# Minibinder designs against an AhpD family alkylhydroperoxidase-like protein

Target sequence: MSGTHATTGRHTMPRVPVHTVDSAPENSRDELKALQARFGKVMNIHGEMAHSPAVLQSYVAIQRVIADYGSFDGCTREAIALAVANVDECAYCQAAHTGGGRAAGLSDEEMIAVRRGAAEFDSKLDALLALAREYTGHVGAVQDATWDNAIVAGWTDEQLSELSVHVTINLFTNYFNHFIQTDLDLPEAPAL

Starting binder sequence: MSREDADPFDLAFVASILEDFLEDGDEDGENLQDAIDGADNFAEAYGFEDREDFLEAAEEYRNQ

All structures here are computed, and every effect on binding is a prediction, not a measurement.

1. G38A is expected to enhance affinity over the starting design. In binder helix 2, glycine only grazes target G40, whereas alanine rests against both G40 and K41. The added methyl group probably fills space beside this target loop and may also steady the helix. This design becomes the parent, on which further replacements are made and judged.

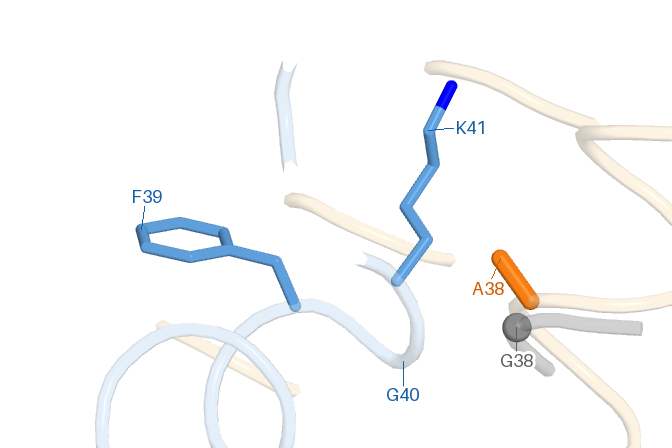
G38A beside target F39, G40 and K41, with the old side chain gray, the new one orange and target residues blue. In every panel, a dashed line is a polar contact in that particular model; only those that persist from model to model count as bonds in the text.

2. S16L with Y46L is expected to reduce affinity sharply. In the parent, S16 in helix 1 lightly touches target G99 and R102, and Y46 in helix 2 brushes target A37. The variant cannot be placed reliably on the target, so contacts do not explain the loss. The parent stays.

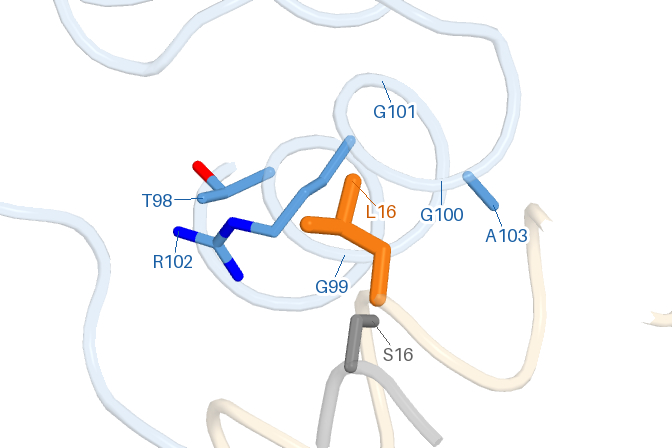
S16L laid onto the parent's pose, with target T98, G99, G100, R102 and A103.

3. Together, D20G and D24Q are expected to enhance affinity. In helix 1, G20 gives up aspartate's salt bridge to target R102 and most of its contact with P187. Where D24 has no stable partner, Q24 lies against target P187 and hydrogen-bonds to the E188 backbone. Binder F21 also gains contact with target D185. Shedding negative charge near this acidic loop may help, though neither replacement is isolated. Both carry forward.

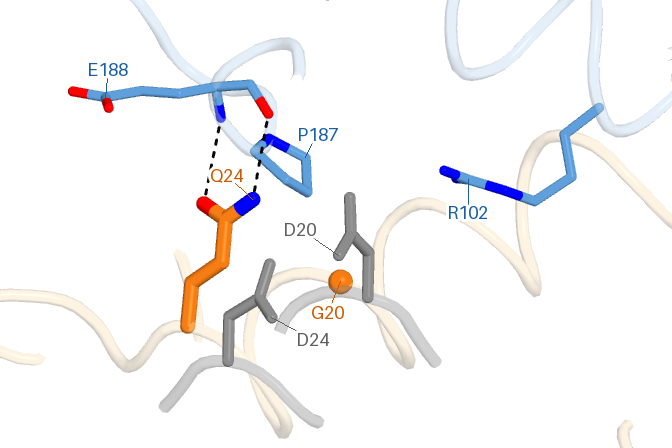
D20G and D24Q with target R102, P187 and E188.

4. The design with I17V and F42L is expected to enhance affinity. V17 in helix 1 keeps the contacts with target L186 and P187, while position 42 in helix 2 shifts from target R38 to F39 and G40. Binder F13 now reaches target M43 and binder S16 meets target R102, although binder N41 loses its packing against target G40. The smaller side chains may let the helices settle more closely. Both are kept.

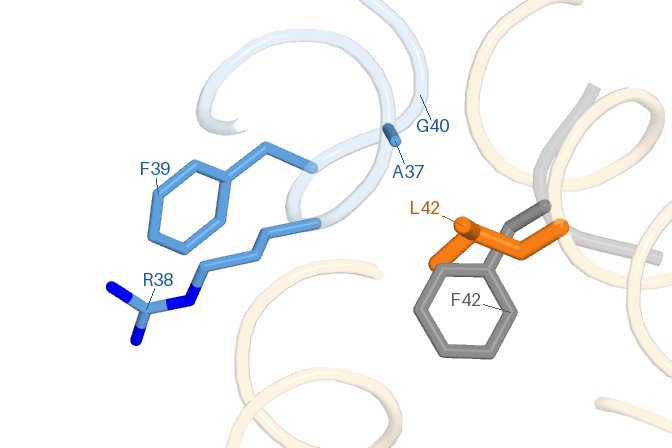
F42L alongside target A37, R38, F39 and G40.

5. Pairing F21Y with N31E is expected to reduce affinity. Y21 in helix 1 stays against target L186 and P187 and adds hydrogen bonds to the D185 and L186 backbone. In helix 2, however, E31 loses asparagine's hydrogen bond to the target L184 backbone and its contact with D185, perhaps through charge repulsion. Binder Q24 also loses its bond to target E188, and binder F13 trades target M43 for L186. Neither replacement is adopted.

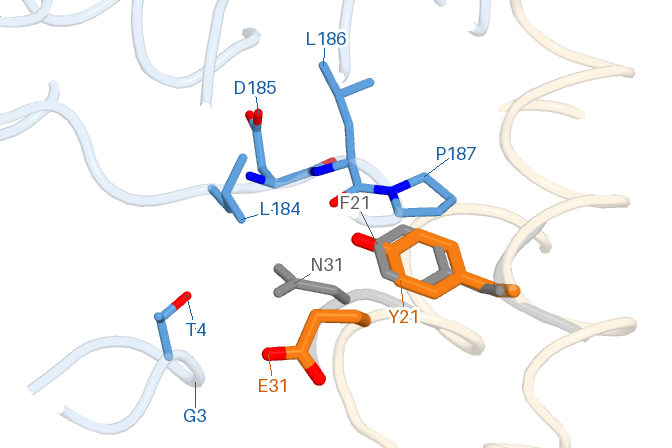
F21Y and N31E with target L184 through P187.

6. F13M plus F21L is expected to reduce affinity greatly. In the parent's helix 1, F13 nestles among target F39, M43, G99 and G100, and F21 covers target D185 through P187. The variant has no dependable pose, but removing both rings plausibly strips away much of the hydrophobic contact. The parent is retained.

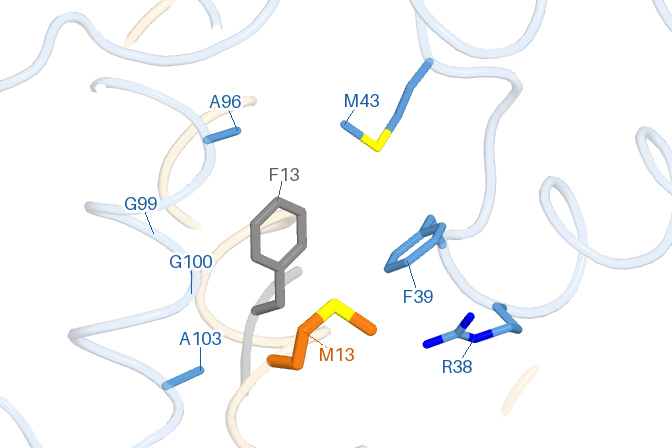
F13M overlaid on the parent's pose, among target F39, M43, A96, G99 and G100.

7. With D10A and F21V, a large reduction in affinity is expected. Alanine cannot make the salt bridge from D10 in helix 1 to target R38, and valine offers the target's D185 to P187 stretch less surface than phenylalanine. Either could matter, and the modelled placement is too uncertain to tell. Both are dropped.

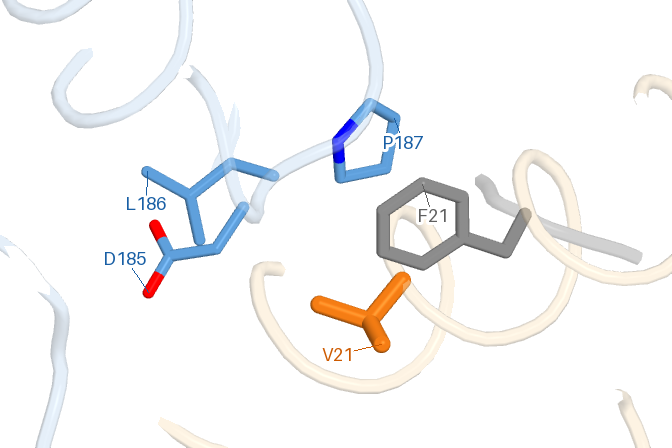
F21V superimposed on the parent's pose, beside target D185, L186 and P187.

8. N41S is expected to leave affinity about the same. The shorter serine loses the hydrogen bond from helix 2 to the target G40 backbone, and binder A38 and L42 lose contact with target K41 and F39, respectively. These interactions appear to contribute little here. The parent keeps N41.

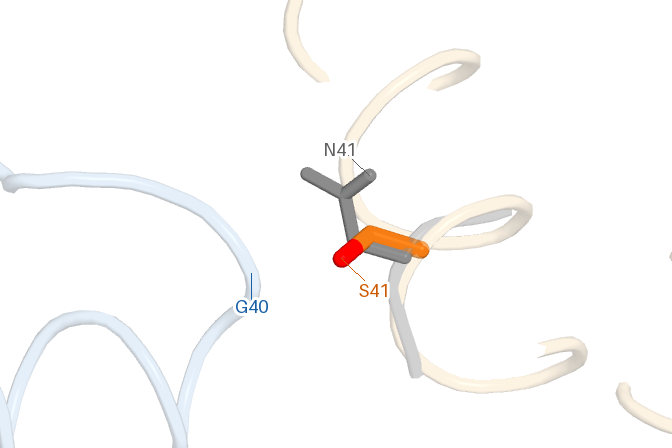
N41S next to target G40.

9. On its own, F13M is expected to reduce affinity. Methionine still meets target F39 and G99 and picks up A96, but loses M43 and G100. A flat ring probably covers the target helix's exposed glycines better than a flexible chain. The setback is milder than in design 6, suggesting that F21L contributes there. F13 stays.

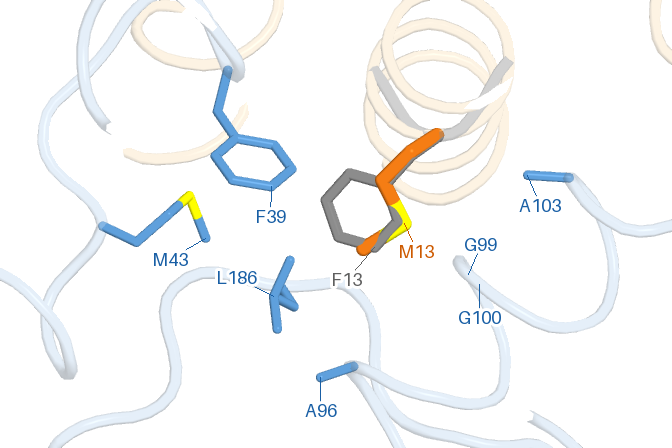
F13M among target F39, M43, A96, G99 and G100.

10. For F9Y with R62V, essentially unchanged affinity is expected. Y9 in helix 1 preserves the ring's contacts with target G100, A103 and A104 and adds a hydrogen bond to E78. V62 in helix 3 only skims target R102 and A103, which arginine contacts more fully, while binder S16 switches to hydrogen bonding with R102. Gains and losses may cancel, or each may be small. The parent stands.

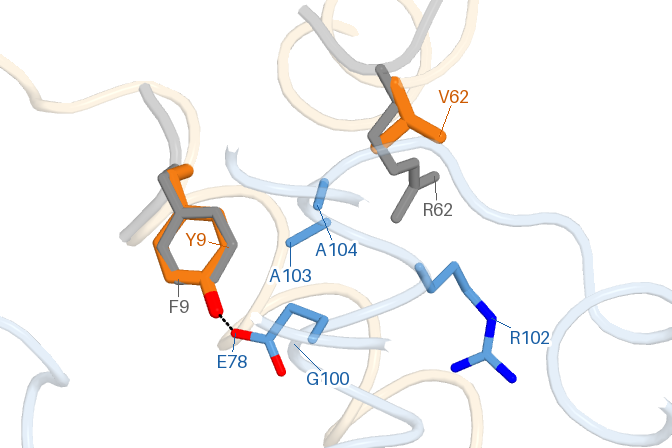
F9Y and R62V with target E78, G100, R102, A103 and A104.

11. A12V is expected to enhance affinity. Either residue in helix 1 sits against target A103, but valine presumably fills the space better. Binder D34 gains contact with target K41, and binder S16 exchanges packing against target R102 for a hydrogen bond. The predicted gain comes despite binder L42 leaving target F39, and binder R62 leaving target A103 and nearing the like charge of R102. V12 joins the parent.

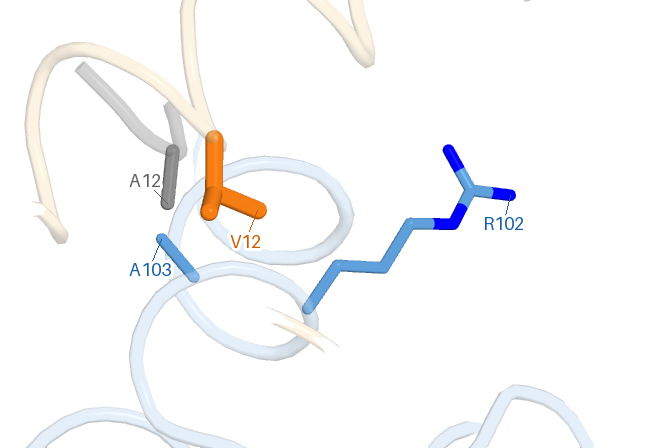
A12V beside target R102 and A103.

12. Combining Q24K and R62D is expected to reduce affinity substantially. The parent's Q24 hydrogen-bonds to the target E188 backbone, and its R62 forms a salt bridge with target D108 despite lying near R102. Aspartate would forfeit that bridge and might repel D108, but without a trustworthy pose the cause is unresolved. Neither replacement is kept.

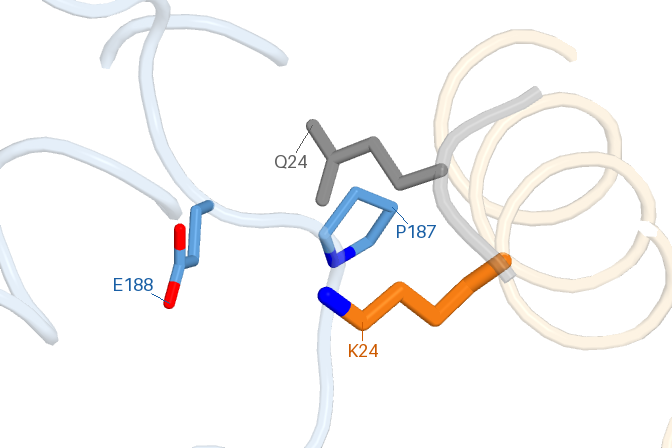
Q24K laid onto the parent's pose, near target P187 and E188.

13. N41S together with L42Y is expected to reduce affinity. S41 again loses the bond to target G40. Binder L42 only brushes target A37, R38 and G40, and tyrosine grazes just A37 and R38. Since N41S alone is neutral on an earlier parent, L42Y is the likelier cause. A ring may fit poorly here, consistent with design 4, though such faint contacts explain little. The parent is unchanged.

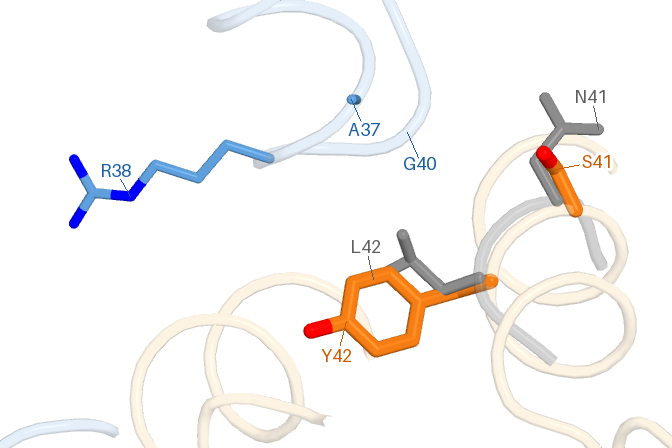
L42Y and N41S with target A37, R38 and G40.

14. The replacement F9E is expected to reduce affinity. Phenylalanine spans target G100, A103 and A104, whereas glutamate retains only A103, and binder D34 loses its packing against target K41. A charged side chain seems ill suited to this nonpolar patch, which accepts either phenylalanine or tyrosine. F9 remains.

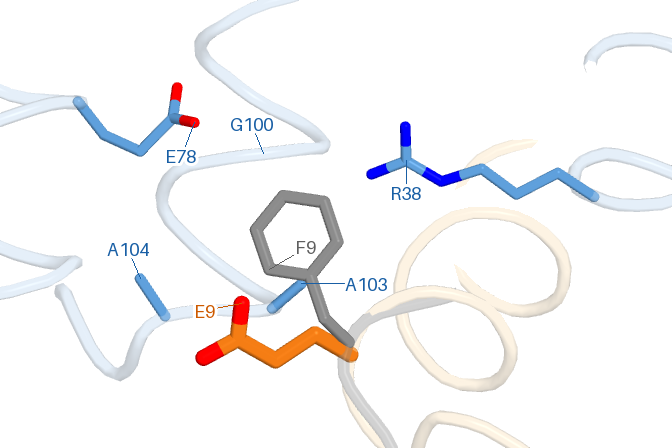
F9E with target R38, E78, G100, A103 and A104.

15. F9I and F21D are jointly expected to reduce affinity severely. They remove the rings that cover target G100, A103 and A104 and the D185 to P187 stretch, and D21 could bring negative charge close to target D185. These are inferences from the parent, since no credible bound arrangement emerges. Both are discarded.

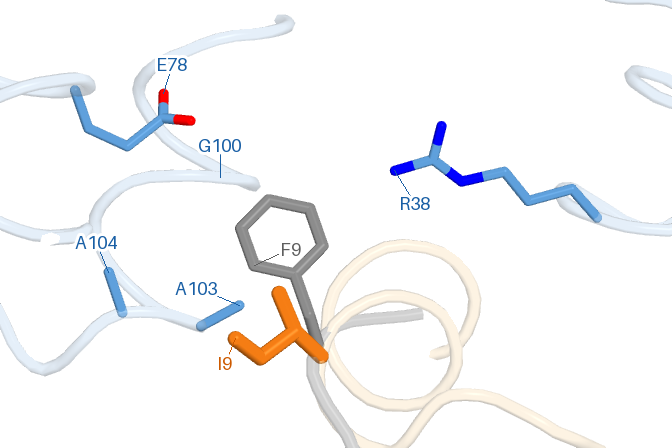
F9I overlaid on the parent's pose, with target R38, E78, G100, A103 and A104.

16. E27L with N31Q is expected to reduce affinity. In a binder loop, L27 loses glutamate's faint contact with target T7. Q31 keeps the hydrogen bond to the target L184 backbone but no longer rests against D185. Binder D34 loses its salt bridge to target K41, and binder F13 its contact with target M43. The longer glutamine may displace helix 2, though the two effects cannot be separated. The parent holds.

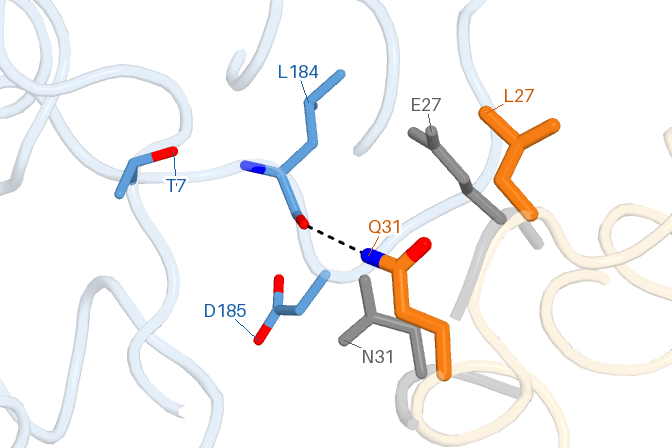
N31Q and E27L with target T7, L184 and D185.

Design 11 is the best overall. It carries A12V, I17V, D20G, D24Q, G38A and F42L, which together are expected to enhance affinity greatly over the start, and its interface is predicted with confidence.

Final binder sequence: MSREDADPFDLVFVASVLEGFLEQGDEDGENLQDAIDAADNLAEAYGFEDREDFLEAAEEYRNQ

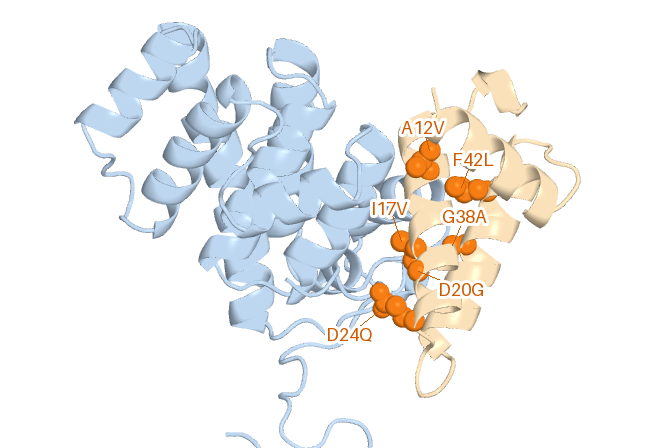
The whole final complex, with the target pale blue, the binder pale orange and side chains that differ from the start as orange spheres.

The predictions favor an interface carried by aromatic residues along binder helix 1: phenylalanine or tyrosine at position 9 over target G100, A103 and A104; F13 between target F39, M43 and the G99–G100 pair; and F21 against target L186 and P187. The case for F21 is less direct, since it is only replaced alongside other residues. Modest nonpolar additions are favored at binder V12, facing target A103, and binder A38, facing target G40 and K41. Binder V17 with L42, and G20 with Q24, are supported only as pairs.

Around this core, the models favor neutral amides at binder positions 24 and 31, bonding to the backbone of the target's acidic L184 to E188 loop. Binder D10, D34 and R62 form salt bridges with target R38, K41 and D108, respectively, though none is tested alone, while the hydrogen bond from binder N41 appears dispensable. The predictions argue against removing the helix 1 rings or placing an acid at binder position 9 and, on the weaker evidence of paired replacements, against acids at 21, 31 or 62 and an aromatic ring at 42.